The target is a DUF1722 domain-containing protein from Macrococcus, possibly a single domain of it: MDNSKEQKKAVEKRWREEKYKVMYYSQQHYNSIRQLMKNQLADIDRLNREIAEAYSIEPTHGSMVNTFQHIWGYFKKKATEEEKKHILNLIDALPSSNDALITELSQLAIQYEIQYLKDSSLLKAPLH

The starting design is a 94-residue minibinder: MSKKEKEKKFLKSSMKFLAKEIKELKKKGIKTFEEAYKEMLEIVKKSKPNQKLAKELFENGKNMYKNVKLLNTPEGLWVIMGQLLRRAKRYAKR

The two are predicted to dock like this:
Amino acid sequence: MDNSKEQKKAVEKRWREEKYKVMYYSQQHYNSIRQLMKNQLADIDRLNREIAEAYSIEPTHGSMVNTFQHIWGYFKKKATEEEKKHILNLIDALPSSNDALITELSQLAIQYEIQYLKDSSLLKAPLH
Amino acid sequence: MSKKEKEKKFLKSSMKFLAKEIKELKKKGIKTFEEAYKEMLEIVKKSKPNQKLAKELFENGKNMYKNVKLLNTPEGLWVIMGQLLRRAKRYAKR
Repeated sequence: MDNSKEQKKAVEKRWREEKYKVMYYSQQHYNSIRQLMKNQLADIDRLNREIAEAYSIEPTHGSMVNTFQHIWGYFKKKATEEEKKHILNLIDALPSSNDALITELSQLAIQYEIQYLKDSSLLKAPLH
Repeated sequence: MSKKEKEKKFLKSSMKFLAKEIKELKKKGIKTFEEAYKEMLEIVKKSKPNQKLAKELFENGKNMYKNVKLLNTPEGLWVIMGQLLRRAKRYAKR
């Protein structure tokens, strides 16, 4: 119980922090890990192996667009029309806009105090 | 549309979006990321109501933008500096 409970807490925290970065690299791994979480995964070493495998995959244009559109959904009610136009322009320009888009979304997460996104590893550093 | 054409469209659109900020930076003789950073810092220092958020945004921006590949092109540099100025001004009430 105690070791398993600590493992489950670690797994939940790690997944919360990494899930958008996993989605960015591999939608398949995102979906697979979501199923593991639904099945009460309590093995941090397994989670870390699945995450590492995802990060070895070359992201596609589609996985990038899907991820950033998903993240943008958290801002729709809060963002100004000016911010919306800017973000949509950056999404349209992927992959060239990749690190600018990560940076802008990181800034918006701080601006609008969306702790869930502030904790996301995808939004903590440019990837290139 | 090709990757090169998409990049051109992105830079052209972003330059238009940030035209006011870019013009302001040019008028002040600001030419580098570090100079834009200093201007942003002055705006933050003047912003009493939003100083906490503006400082957090500023420190995040400094850490994030220093490694963005767009800094390697003139157009990208202007876009990044313009974004920094616009954000600083938006959260620094005058």

The site is mostly helical. Binder helix 1 lies along the target from E82 to S97. Helix 3 crosses target T103, Q107 and I110 and reaches the loop around P126, while helix 4 offers arginines to target E83 and E104.

All structures and binding effects here are predictions, and none has been measured. Each step mutates the best binder so far, called the parent, and is compared with it.

Problem 1. What does L57K, in binder helix 3, do?

Solution. It is predicted to weaken binding, so the parent stays. Binder L57 rests against target Q107, I110 and Q111, with a backbone hydrogen bond to Q107. The variant cannot be placed reliably, but a charged lysine probably suits the nonpolar surface of I110 less well than leucine.

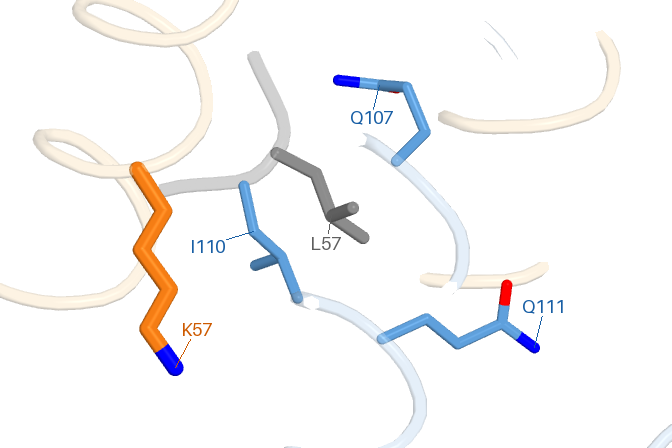
L57K is laid onto the parent's pose near target Q107, I110 and Q111, with the old side chain gray, the new one orange and target residues blue. The close-ups each come from a single predicted structure, whose polar contacts are dashed; the text counts only contacts that most of the models share.

Problem 2. How does M64A, farther along helix 3, fare?

Solution. This is a predicted loss, and methionine remains. Its long, flexible side chain spans target I102 and T103 on one side and K124, A125 and P126 on the other. The variant's pose is uncertain, though alanine's lone methyl group is presumably too short to bridge them.

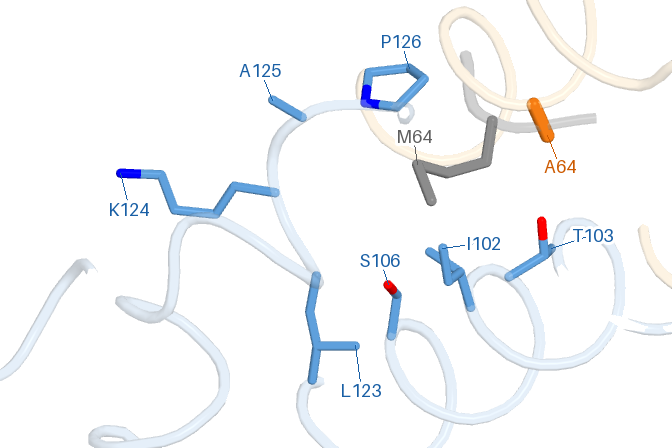
M64A is shown among target I102, T103, K124, A125 and P126.

Problem 3. What follows from E56I in helix 3?

Solution. The mutation is expected to hurt and is dropped. Binder E56 lies against target I110 and forms a salt bridge with K118. No dependable pose emerges for isoleucine, which might cover I110 but has no charge to pair with the lysine.

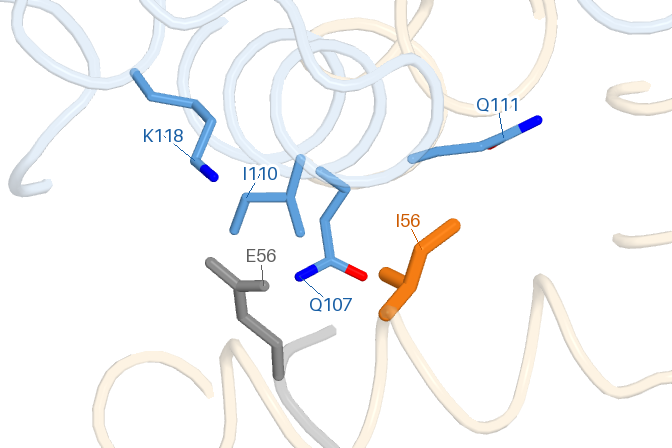
E56I is overlaid on the parent's pose beside target I110 and K118.

Problem 4. What happens when helix 4 takes both R87K and Y91S?

Solution. The variant is predicted to bind more weakly, and the parent stands. Binder R87 forms a salt bridge with target E104, a hydrogen bond with Q111, and packing contacts with Q107 and L108. Binder Y91 only grazes Q111. Lysine may not reproduce arginine's broad network, but the new contacts are unknown and neither mutation is tested alone.

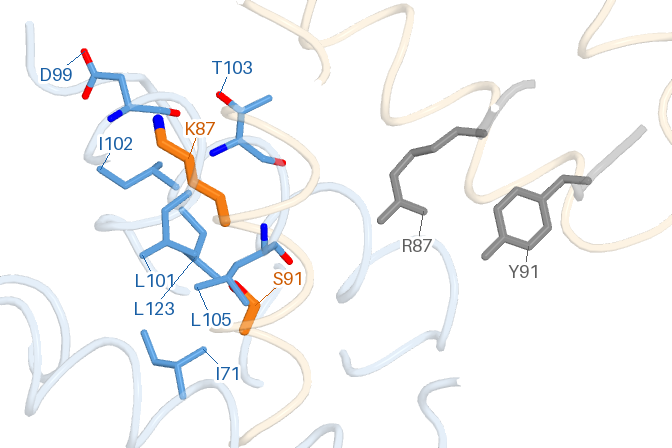
R87K and Y91S are laid onto the parent's pose, with target D99, I102, T103 and L123 among the residues drawn.

Problem 5. Does L70K, in a binder loop, change anything?

Solution. It is predicted to weaken binding and is set aside. Binder L70 makes only marginal contact with target A100, and the variant has no trustworthy placement, so the contacts do not explain this result.

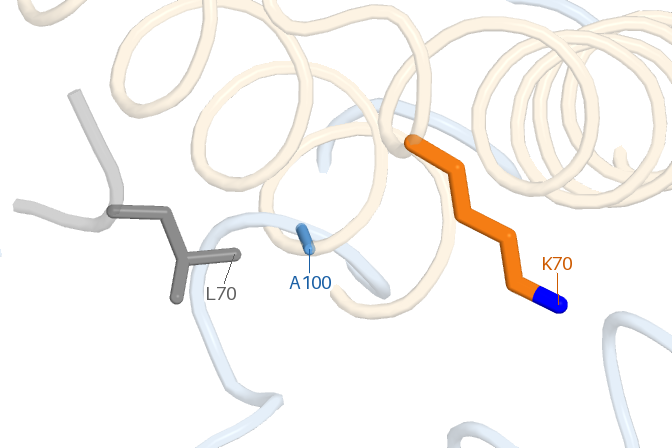
L70K is superimposed on the parent's pose near target A100.

Problem 6. What is the effect of F10V in helix 1?

Solution. It brings a large predicted gain, and the variant becomes the parent. Phenylalanine lies against target L90, A93 and S97, whereas the smaller valine sits against S96 and S97. Elsewhere, binder F17 picks up target E83, binder N63 bonds to the backbone of target K124, and binder N67 meets target P126. Hydrogen bonds from binder S13 to target N89, and from binder L57 and N60 to target Q107, disappear. Such scattered changes suggest that removing bulk lets the whole binder settle differently.

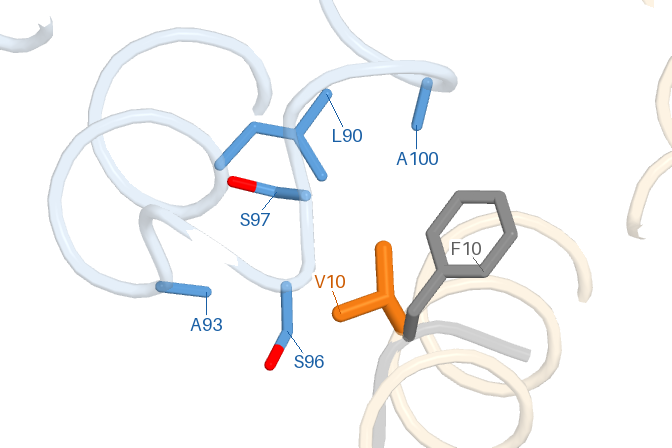
F10V is shown with the old binder laid onto the new pose, near target L90, A93, S96 and S97.

Problem 7. How does the design respond to V68S, in the loop after helix 3?

Solution. It is predicted to bind much more tightly, and V68S is carried forward. Serine keeps valine's contacts with target D99 and P126 and adds a hydrogen bond to D99. Binder K69 gains a backbone-to-backbone hydrogen bond with target H128, and binder M64 gains packing on target I102 and P126, although helix 4 loses links to target E82 and Y112. A hydroxyl is a natural partner for a carboxylate and may help hold the loop in place.

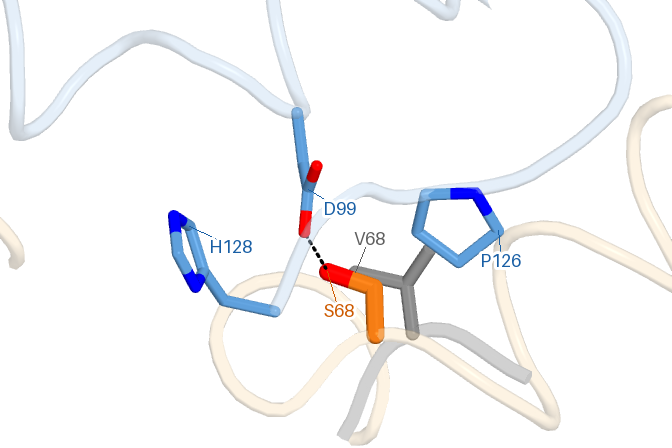
V68S appears with target D99, P126 and H128.

Problem 8. What does R90Y do in helix 4?

Solution. Predicted binding is about the same, so arginine stays. Its salt bridge with target E83 gives way to tyrosine packing against Q111 and Y112. Binder R86 takes up the pairing with E83, which may compensate.

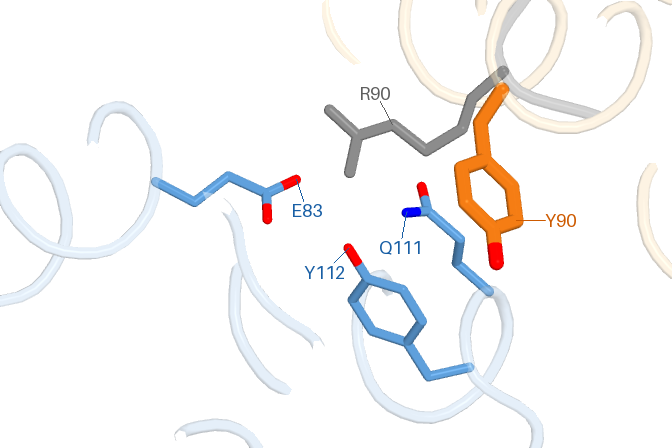
R90Y is drawn with target E83, Q111 and Y112.

Problem 9. What comes of the loop mutation K69V?

Solution. Little change in binding is expected, and the parent is retained. Both residues rest on target H128 and bond to it backbone to backbone. That bond needs no particular side chain, which probably explains the tolerance.

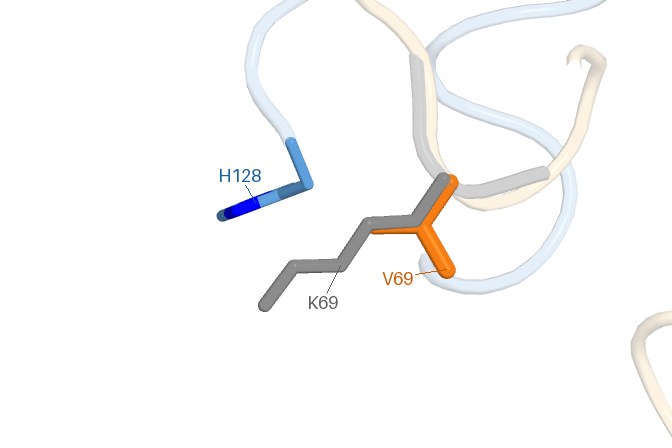
K69V is shown beside target H128.

Problem 10. How does F17D in helix 1 compare with the parent?

Solution. The two are about level in predicted binding, and F17 remains. Its ring covers target E82, E83 and H86, while aspartate merely brushes H86. Binder L57 and N60 regain hydrogen bonds to target Q107 as helix 4 sheds some packing. Either the ring contributes little or these shifts offset its removal.

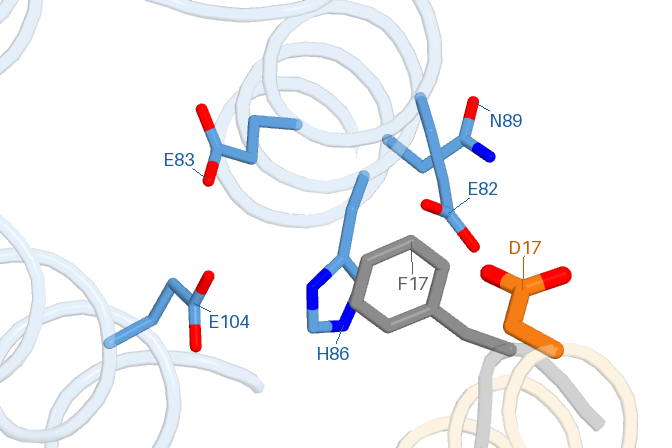
F17D appears near target E82, E83, H86 and N89.

Problem 11. And what about F17E at the same position?

Solution. Again the predicted effect is neutral, and the parent stays. The longer glutamate reaches target H86 and hydrogen-bonds to N89, but gives up the ring's contacts with E82 and E83. This position apparently does not require an aromatic residue.

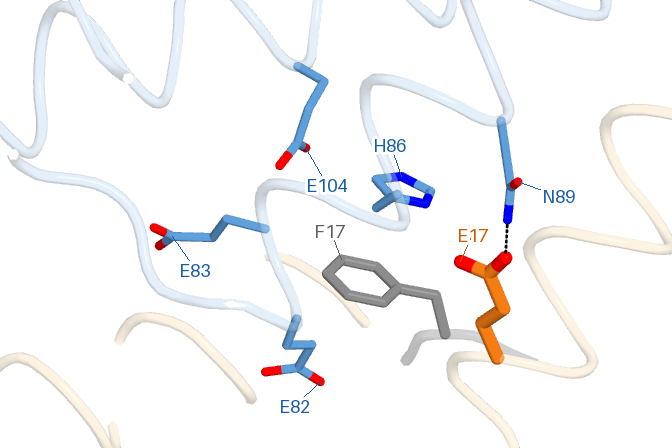
F17E is drawn with target E82, E83, H86 and N89.

Problem 12. What does K6A, early in helix 1, do?

Solution. It leaves predicted binding essentially unchanged and is not kept. Lysine and alanine both barely reach target S96, consistent with a position on the fringe of the interface.

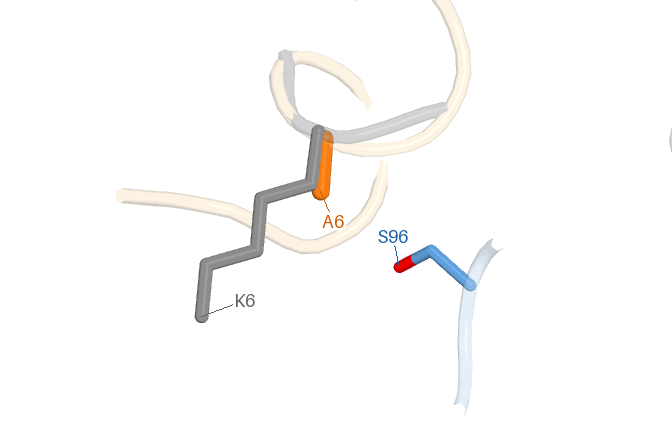
K6A is shown near target S96.

Problem 13. How do Q83I and Y91L fare together in helix 4?

Solution. The pair is expected to help, and both enter the parent. Binder Q83 hydrogen-bonds to target E104 and Q107, whereas isoleucine packs against both, and leucine preserves tyrosine's contact with target Q111. Binder L57 and N60 recover hydrogen bonds to Q107, and binder R87 moves onto Q107, losing its salt bridge to target E104 and its contact with L108. Long polar side chains have carbon stems that isoleucine can cover, which may favor this fit, but the credit cannot be divided between the mutations.

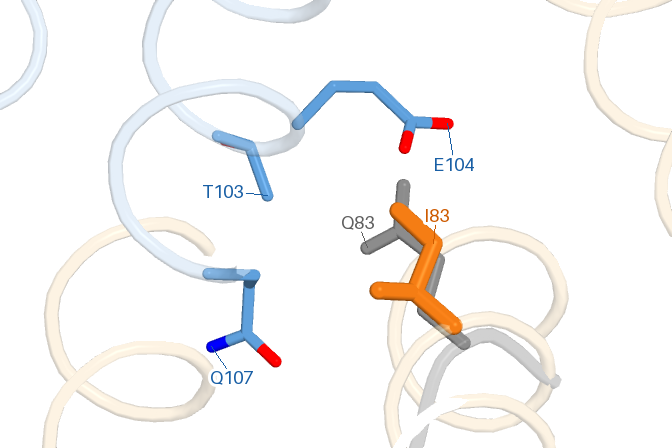
Q83I appears with target T103, E104 and Q107.

Problem 14. What results from M64Y with N67F in helix 3?

Solution. The predicted loss is large, and neither is kept. Tyrosine retains methionine's contacts and adds target S106 and a hydrogen bond to the backbone of target L123. Phenylalanine, like asparagine, rests on target P126. However, binder K69 loses its backbone bond to target H128, and binder L71 leaves target D99. The added bulk of one or both rings may displace the neighboring binder loop.

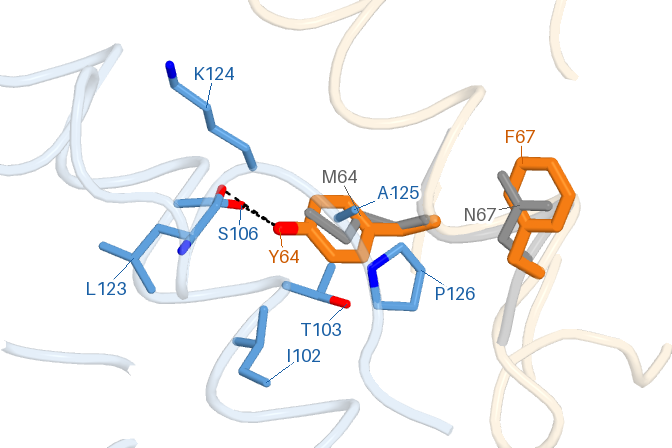
M64Y and N67F are shown with target I102, T103, S106, L123 and P126.

Problem 15. What about F17Y in helix 1 combined with M64H in helix 3?

Solution. Predicted binding holds steady, and the parent is unchanged. Tyrosine keeps target E82 and H86 but not E83. Histidine preserves methionine's packing and hydrogen-bonds to target T103 and the L123 backbone. The binder loop keeps its contacts, suggesting that this smaller ring fits, though the two mutations could mask each other's effects.

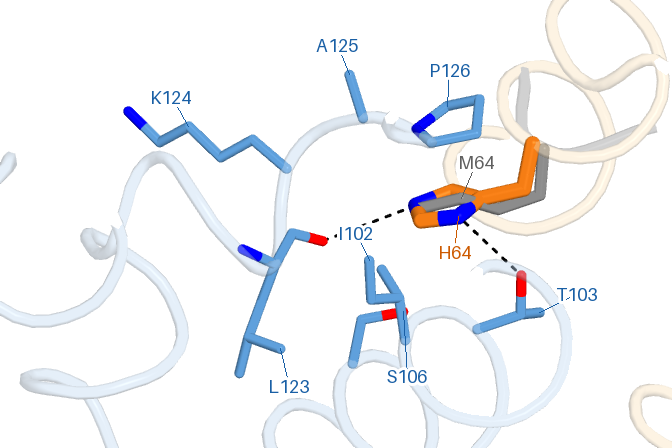
M64H is drawn among target I102, T103, L123, A125 and P126.

Problem 16. What do L57Q in helix 3 and L84K in helix 4 do together?

Solution. They are predicted to weaken binding sharply and are discarded. Glutamine still touches target I110 and hydrogen-bonds to Q107, but lacks leucine's packing on Q107. Binder L53, E56 and N60 lose their respective links to target E113, K118 and Q107. Position 84 hardly touches Q107 in either form. A polar residue at 57 may unseat this stretch of helix 3, although L84K could also contribute.

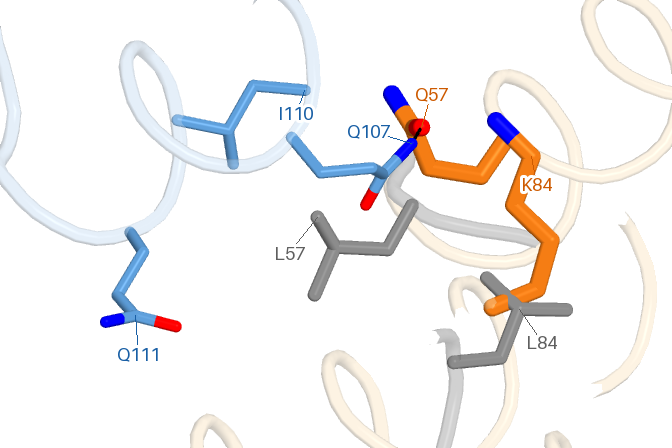
L57Q and L84K appear with target Q107, I110 and Q111.

Problem 17. How does F17K in helix 1 fare alongside L57Y in helix 3?

Solution. This variant is predicted to bind far more weakly, so the parent stands. Binder F17 lies on target E82, E83 and H86, and binder L57 on Q107 and I110, but their replacements cannot be located with confidence. Earlier steps cast suspicion on position 57, where tyrosine may be too bulky, yet neither mutation is isolated.

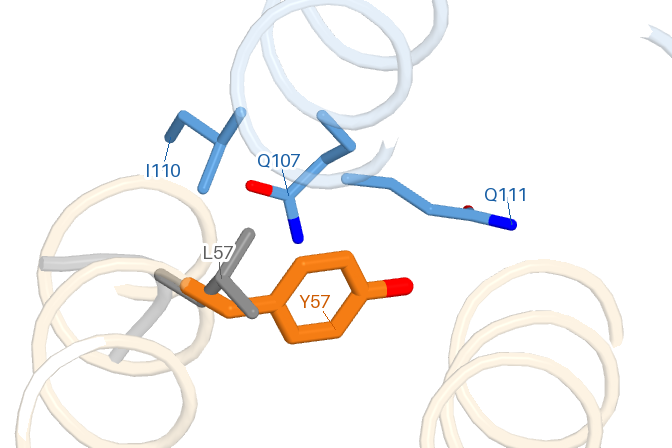
L57Y is shown with target Q107, I110 and Q111.

The best design comes from step 13, carries F10V, V68S, Q83I and Y91L, and is predicted to bind much more tightly than the start: MSKKEKEKKVLKSSMKFLAKEIKELKKKGIKTFEEAYKEMLEIVKKSKPNQKLAKELFENGKNMYKNSKLLNTPEGLWVIMGILLRRAKRLAKR

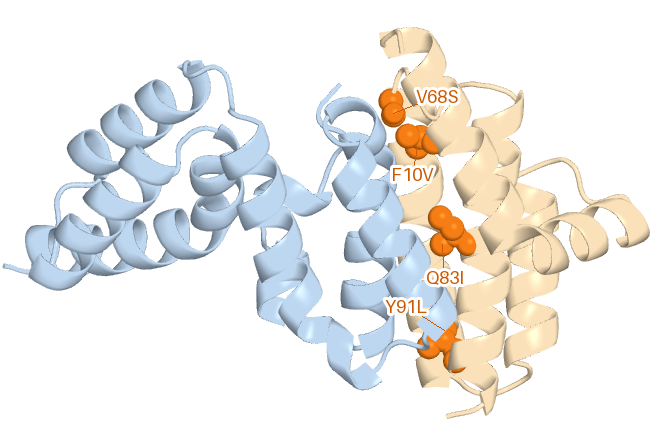
The whole final complex shows the target in pale blue and the binder in pale orange, with side chains that differ from the start as orange spheres.

The predictions favor an interface built on binder helix 3: leucine at 57 against target Q107 and I110, glutamate at 56 opposite target K118, and a side chain at 64 that spans target I102 to P126. Methionine serves there, and histidine appears tolerated. Around this core they favor a compact valine at 10 beside target S96 and S97, and a small hydrogen-bonding serine at 68 facing target D99. In helix 4, the nonpolar pair I83 and L91 is preferred against target E104, Q107 and Q111.

Binder positions 6, 17, 69 and 90 accept the single substitutions tried. The predictions argue against lysine at 57 or 70, isoleucine at 56 and alanine at 64. They also disfavor R87K with Y91S, large rings at both 64 and 67, and the combinations that put glutamine or tyrosine at 57. Extra contacts at one position seem worth little if neighboring parts of the binder lose theirs.